The target was the bacterial large ribosomal subunit protein bL21.

Target sequence: MYAVIEAAGRQYRVELGETVKMEKIASEPGTPIVFDKVLVVTTDAGTQIGKPYVLDAKVSGTIVRTTRDRKIRVFTYKNKTTHKKLIGHRQTSTYVKITEIG

Starting antibody Fv, numbered sequentially along each chain: VH: EVQLVESGGGLVQPGGSLRLSCAASGFTSDYYIIHWVRQAPGKGLEWVAEFDSLKSKTYYADSVKGRFTISADTSKNTAYLQMNSLRAEDTAVYYCARQDITLYDSIRIFSRYYWGQGTLVTVSS VL: DIQMTQSPSSLSASVGDRVTITCRASQSIRYWLAWYQQKPGKAPKLLIYSATTLQSGVPSRFSGSRSGTDFTLTISSLQPEDFATYYCQQHFDKIYTFGQGTKVEIK

Computed backbone of the complex, before any changes:
């Protein structure tokens, strides 16, 4: 059982019981969340494809954790040179366990 | 600094009515879910009713359906449980619990449940 | 209605013991199960959401697991503050149902 959802301008293919890495959602562990924009849903009854969204479909999850990732090396270029400047930048990710599809 | 305070409990005869209130403070969302959960003396927890302010829907346990009405006044941050046709088996401590719903893009984010202290309802002749 | 059968109804344990409480649903509820702790005269306190996810601020000695319709709450090393009554609750459908509770007593 799986779905394709749209959240914050991105698409995620998710399976029931999977923990999915997403962009930051400012909430504590144990927080229930529901994704209302479902593009594709596949259940025992078959596959439904949205136009663009499947009506009355939803995907539910629970926030497992939000962590700061390892520093991402960001390269910048200065005028008239190709000097690469490494800047330490930490991305924040939210891990969501998928608890319901349909 | 989030707080829920129940009130309105007391002694009432069978067939009587009471209205419980659940006053909320420190909550910031326009959307929320309110539950009433009761506990008879020495017994376990029993879910009673839910109000979902986002969907504007109510739900009731079979044991209270038709006798109890849950409602909420968002402008006063207060939920209510109107209890009619009370029976001895309705004797319990009644808790309210609230969960905020935050909308972020197409994502519904549900806070933890916060619980009040409970208010005692005694139905006795 | 979805019935939640919780066992044991009570148990006695010592500080440091590993404690396991089980809850069985009468039908599939997927991951929609919560565990609550309640001390006498207090409101219930949420420990675990969605069968396995610890609520923020809950000690890591608490854990939850799922196998089909069987759910388990485990306290890996019981502490003095853990003597309480524990309830499972399903929230899969709109009629939420609690287990009957498990009282964890000292010795």
């Amino acid at each position: 059982m799986y779905a394709v959802i749209e959240a914050a301008g991105r698409q995620y293919r998710v399976e029931l019981g999977e923990t999915v890495k997403m962009e930051k959602i400012a909430s504590e562990p144990g927080t229930p969340i529901v994704f209302d924009k479902v593009l594709v849903v596949t259940t025992d009854a078959g596959t439904q494809i949205g136009k663009p969204y499947v009506l009355d479909a939803k995907v539910s999850g629970t926030i497992v954790r939000t962590t700061r990732d390892r520093k991402i090396r960001v390269f910048t270029y200065k005028n008239k040179t190709t000097h690469k400047k490494l800047i330490g930048h930490r991305q924040t990710s939210t891990y969501v366990k998928i608890t319901e599809i349909g | 600094e989030v707080q829920l305070v129940e009130s309105g409990g007391g002694l009432v005869q069978p067939g009587g009515s009471l209205r419980l209130s659940c006053a909320a403070s420190g909550f910031t969302s326009d959307y929320y879910i309110i539950h009433w959960v009761r506990q008879a003396p020495g017994k376990g927890l029993e879910w009673v009713a839910e109000f979902d302010s986002l969907k504007s829907k109510t739900y009731y346990a079979d044991s209270v359906k038709g006798r109890f009405t849950i409602s909420a006044d968002t402008s006063k941050n207060t939920a209510y449980l109107q209890m009619n046709s009370l029976r001895a088996e309705d004797t319990a401590v009644y808790y309210c619990a609230r969960q905020d719903i935050t909308l972020y893009d197409s994502i519904r984010i549900f806070s933890r449940y916060y619980w009040g202290q409970g208010t005692l309802v005694t139905v006795s002749s | 209605d979805i019935q939640m059968t919780q066992s044991p109804s009570s148990l006695s344990a010592s500080v440091g013991d590993r404690v396991t409480i089980t809850c069985r649903a009468s039908q599939s509820i997927r991951y929609w199960l919560a565990w609550y702790q309640q001390k006498p005269g207090k409101a219930p306190k949420l420990l675990i959401y969605s069968a396995t996810t610890l609520q923020s601020g809950v000690p890591s000695r608490f854990s939850g697991s799922r196998s089909g319709t069987d759910f388990t709450l485990t306290i890996s090393s019981l502490q003095p503050e853990d003597f309480a009554t524990y309830y499972c609750q399903q929230h899969f459908d709109k009629i939420y149902t609690f287990g009957q509770g498990t009282k964890v007593e000292i010795k």

All structures and binding outcomes here were predicted by computer, and none was measured.

## Candidate 1

With heavy D105F/S106W in the binder, predicted binding worsened sharply. Heavy D105 had hydrogen-bonded to the backbone of target A8, and heavy S106 to those of target E6 and D36. Two aromatic rings may have crowded this close approach by CDR-H3, although the candidate could not be placed reliably. The starting design remained the template, the best design so far and the basis for further substitutions.

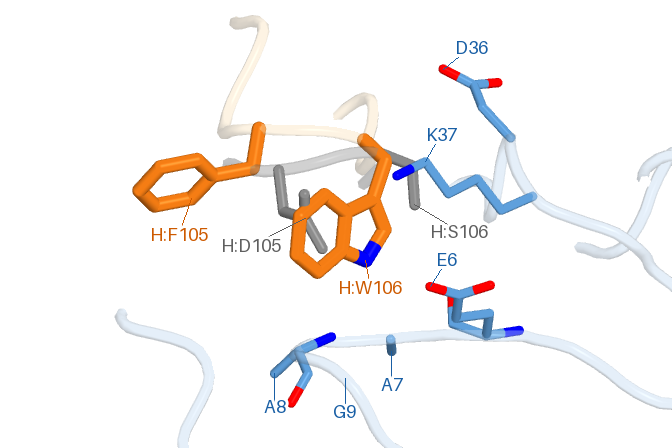
Heavy D105F/S106W near target E6, A8 and D36, with old side chains gray, new ones orange and target residues blue. In every panel, a dashed line is a polar contact in that particular model; the description keeps to bonds found in a majority of the models.

## Candidate 2

Heavy R108K with light R30K amounted to a large loss for predicted binding. Heavy R108 had formed a salt bridge with target D36, and light R30 a hydrogen bond to the backbone of target I101. No dependable complex emerged, suggesting that charge alone could not replace arginine's reach at one or both sites.

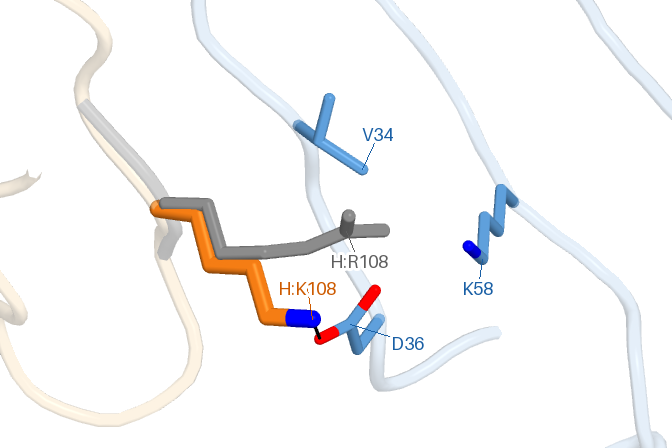
Heavy R108K beside target V34, D36 and K58.

## Candidate 3

In the light W32T/S56N variant, the modelled interaction was greatly weakened, and its geometry was uncertain. Light W32 in CDR-L1 had lain against target S60 and E100, whereas light S56 only grazed target P29. Removal of the broad indole ring was therefore the likelier cause.

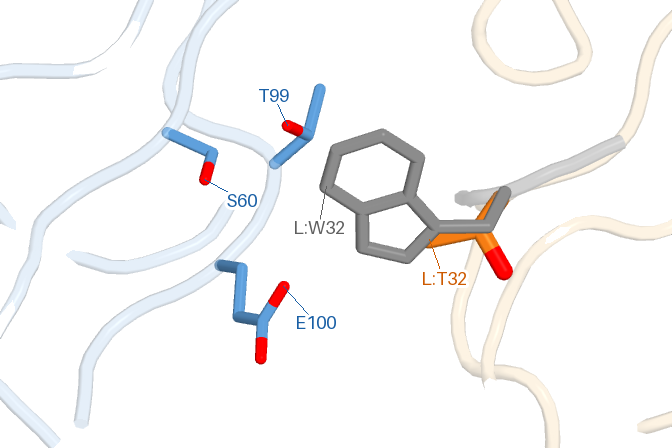
Light W32T, overlaid on the template's pose, near target S60, T99 and E100.

## Candidate 4

For heavy R108K/R112Y, the prediction was severely impaired binding, with no well-defined arrangement. Heavy R112 had made no lasting target contact, so suspicion fell on the salt bridge from heavy R108 to target D36, though tyrosine could also have reshaped the loop.

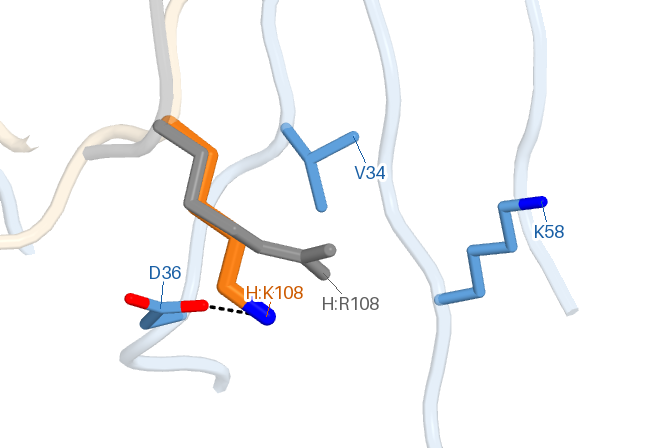
Heavy R108K with target V34, D36 and K58.

## Candidate 5

With heavy R108L and light Y49G in place, the binder was expected to bind far worse. Leucine could not pair with target D36, and glycine removed a framework ring that had rested on target G30 and P32. Either loss might explain why no convincing binding mode appeared.

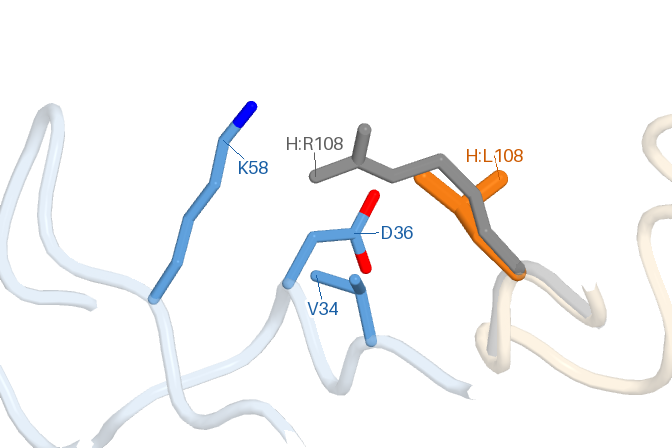
Heavy R108L near target V34, D36 and K58.

## Candidate 6

With heavy F110L and light W32R, predicted binding improved. Leucine kept the backbone hydrogen bond with target P32 and the nonpolar contact with target P32 and V34. Light R32 gained a salt bridge to target E100, which may have outweighed its proximity to the like-charged target K58. Both substitutions entered the template.

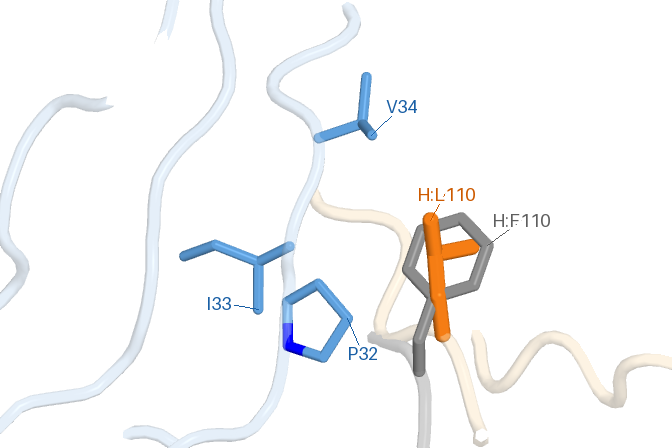
Heavy F110L beside target P32, I33 and V34.

## Candidate 7

Heavy I109D/L110M was a major loss for computed binding and left the complex unresolved. Heavy I109 had touched target I33, and heavy L110 target P32 and V34. Bringing a carboxylate against this nonpolar surface probably carried a desolvation cost, though methionine's share was unknown.

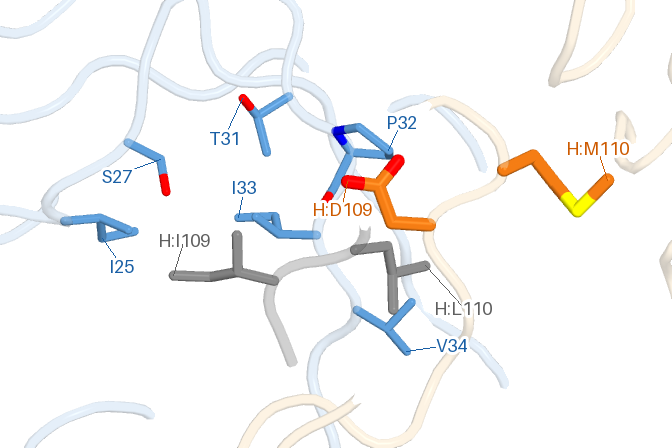
Heavy I109D/L110M, overlaid on the template's pose, near target I25, P32, I33 and V34.

## Candidate 8

In the heavy S106E/R108K variant, the predicted interaction was weakened. Lysine retained arginine's contacts, including the salt bridge to target D36. Glutamate paired with target K37, but the loop lost hydrogen bonds to the target backbone at E6, A8 and D36. The new ion pair apparently did not repay those losses.

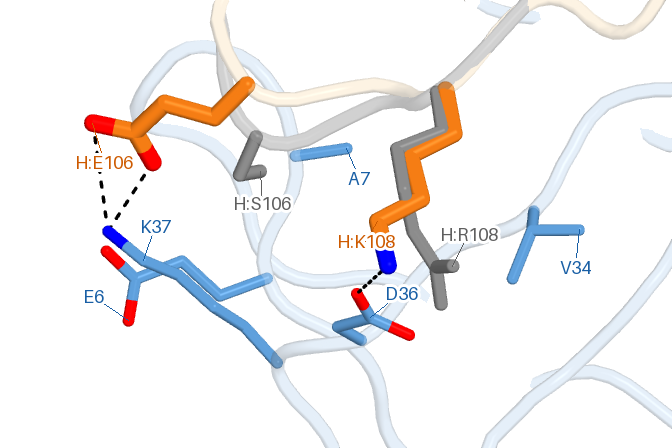
Heavy S106E/R108K with target E6, V34, D36 and K37.

## Candidate 9

For heavy Y104I/I107V, modelling gave essentially unaltered binding. Heavy 104 lost its hold on target K24 and I25, and the smaller valine reached only target F35. Heavy D105 and S106 also lost hydrogen bonds, while light R30 gained contact with target M1. The contacts did not explain this tolerance, and the template was kept.

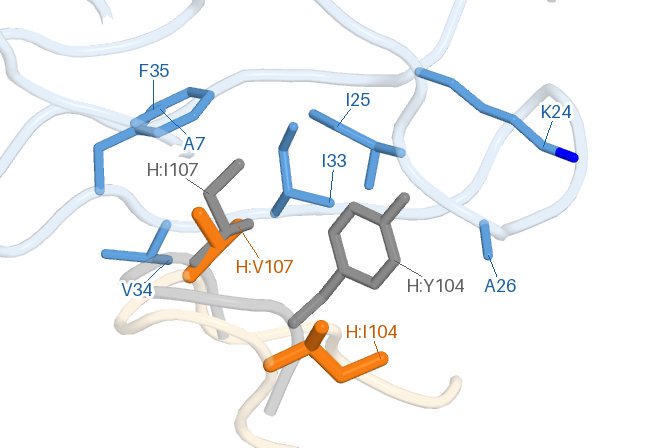
Heavy Y104I/I107V near target K24, I25, I33 and F35.

## Candidate 10

Carrying heavy L110I and light Y31I, the binder was predicted to bind much worse and had no trustworthy placement. Isoleucine branches nearer the backbone than leucine and may have fitted target P32 and V34 poorly. The light substitution also removed a ring from target L16.

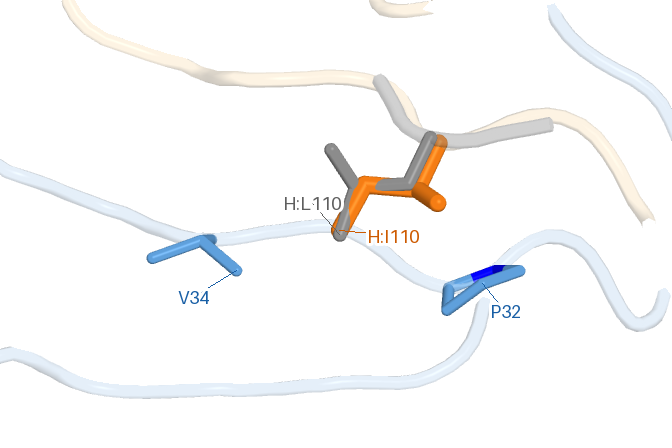
Heavy L110I beside target P32 and V34.

## Candidate 11

With heavy I107W/R108W, computed binding worsened greatly, and no clear complex formed. Heavy I107 had nestled among target I25, I33 and F35, where tryptophan was perhaps too large. The second tryptophan removed the charge that had complemented target D36.

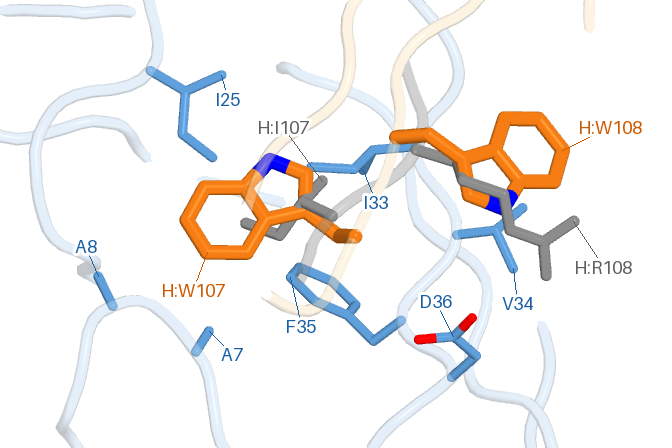
Heavy I107W/R108W near target I25, I33, F35 and D36.

## Candidate 12

Heavy D105G with light Y96R was a gain for predicted binding. Glycine gave up the hydrogen bond to target A8, and light 96 in CDR-L3 had no persistent target contact before or after. The contacts thus offered no explanation, although altered loop conformation was a possibility. Both substitutions joined the template.

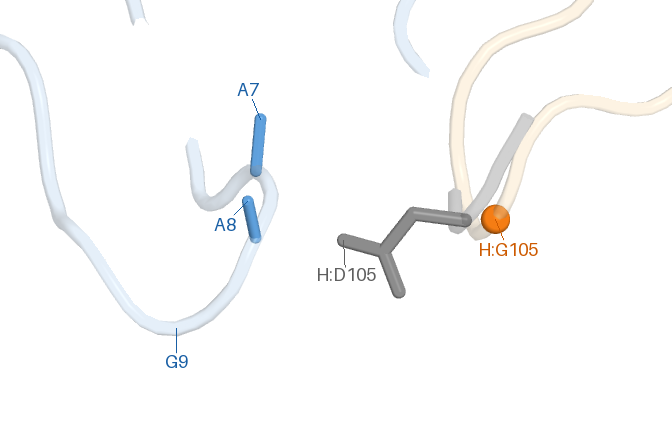
Heavy D105G beside target A7, A8 and G9.

## Candidate 13

In the variant combining heavy S106N and light Y31F, the modelled interaction was weakened. Asparagine hydrogen-bonded to the backbone of target E6 and A8, but the main-chain bond with target D36 disappeared, as did packing of heavy R108 against that residue. Phenylalanine still met target L16, making the heavy substitution the more probable cause.

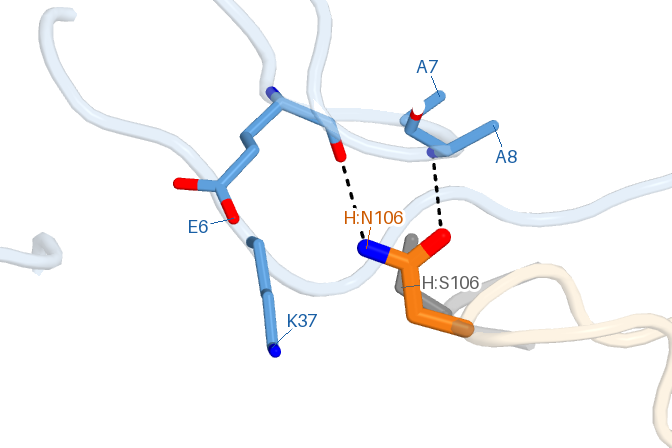
Heavy S106N with target E6, A8 and K37.

## Candidate 14

For heavy Y104L/L110F, the prediction was strongly impaired binding. Heavy L104 lost the hydrogen bond to target K24 and scarcely reached target I25, while the restored phenylalanine kept leucine's contacts. CDR-H3 also lost contacts with target E6, S27 and I33 as the light chain gained others at target G30 and T62, suggesting an unfavorable shift in seating.

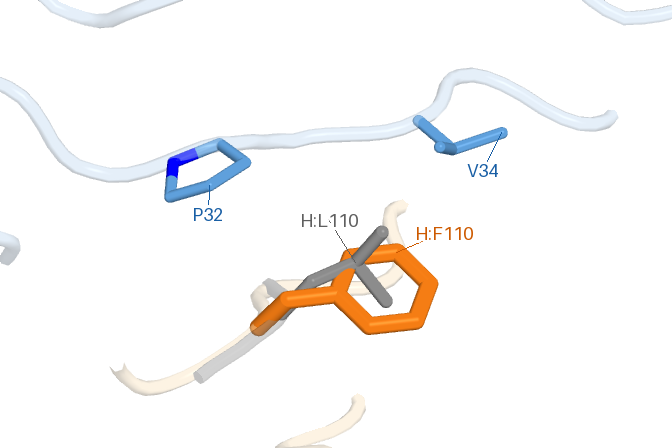
Heavy L110F beside target P32 and V34.

## Candidate 15

With heavy I107M and light H91Y in place, the binder was expected to bind about as well as the template. Methionine still covered target I25, I33 and F35 but missed A7. New bonds from light Y91 to target E100 and from light R30 to target D44 brought no net advantage, and neither substitution was retained.

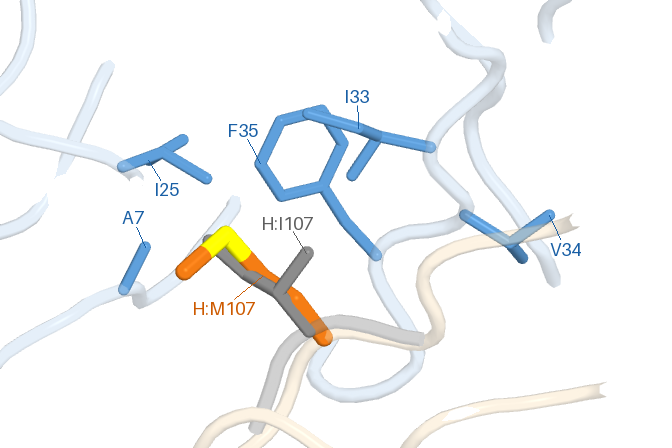
Heavy I107M among target A7, I25, I33 and F35.

## Candidate 16

With light Y31N/R32F in the binder, predicted binding improved. Light 31 exchanged packing against target L16 for a hydrogen bond to the backbone of target T99. Light 32 gave up its salt bridge and its contact with target K58 to lie against target E100 and I101, while light H91 hydrogen-bonded to that glutamate. Avoiding a like charge while keeping a polar partner for target E100 may have helped. This candidate became the template.

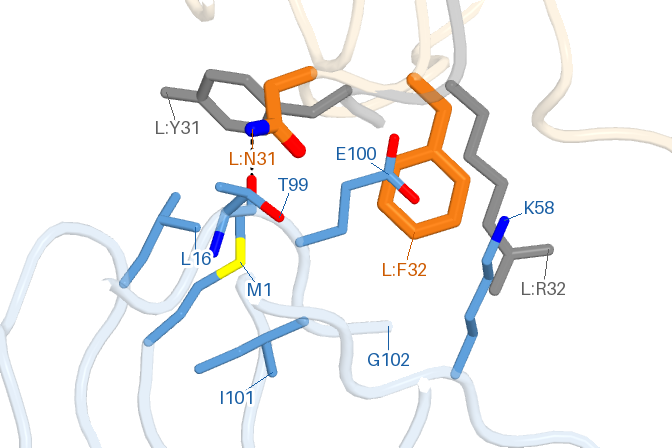
Light Y31N/R32F near target L16, K58, T99, E100 and I101.

## Candidate 17

Heavy R108Y with light R30I counted as a loss for modelled binding. Both residues kept their packing, and tyrosine hydrogen-bonded to target D36. The salt bridges to target D36 and D44 vanished, however, along with a hydrogen bond to target T43, suggesting that packing alone was insufficient.

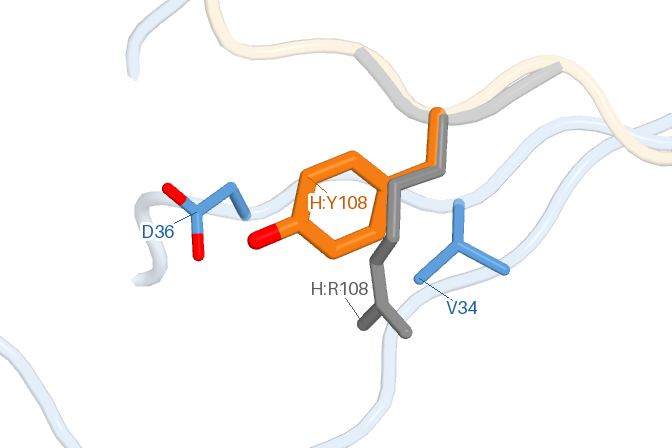
Heavy R108Y beside target V34 and D36.

## What the predictions favored

Candidate 16 was the best design, with far better predicted binding than the start. It carried heavy D105G/F110L and light Y31N/W32F/Y96R.

Final sequence: VH: EVQLVESGGGLVQPGGSLRLSCAASGFTSDYYIIHWVRQAPGKGLEWVAEFDSLKSKTYYADSVKGRFTISADTSKNTAYLQMNSLRAEDTAVYYCARQDITLYGSIRILSRYYWGQGTLVTVSS VL: DIQMTQSPSSLSASVGDRVTITCRASQSIRNFLAWYQQKPGKAPKLLIYSATTLQSGVPSRFSGSRSGTDFTLTISSLQPEDFATYYCQQHFDKIRTFGQGTKVEIK

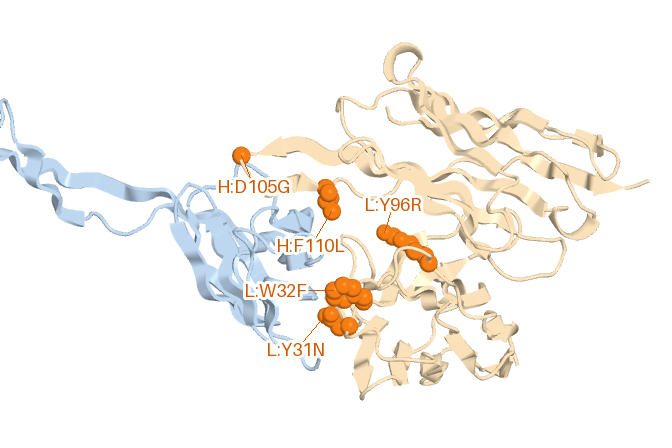
The final complex, with the target pale blue, the binder pale orange and side chains differing from the start as orange spheres.

Because substitutions always came in pairs, preferences at single positions remained inferences. The predictions favored a CDR-H3 whose backbone paired with target P32, V34 and D36 through heavy 110, 108 and 106. The preferred side chains were a small serine at heavy 106, arginine at heavy 108 opposite target D36, and medium-sized aliphatic groups at heavy 107, 109 and 110 against the target's nonpolar surface. Heavy 105 needed no side chain.

On the light chain, they favored arginine at 30 near target D44, asparagine at 31 for the target T99 backbone, and phenylalanine at 32, with light S50 and H91 hydrogen-bonding to target E100. The changes to avoid were bulky rings at heavy 106 or 107, charge at heavy 109, and replacement of heavy S106 or R108, which accompanied weaker predicted binding every time.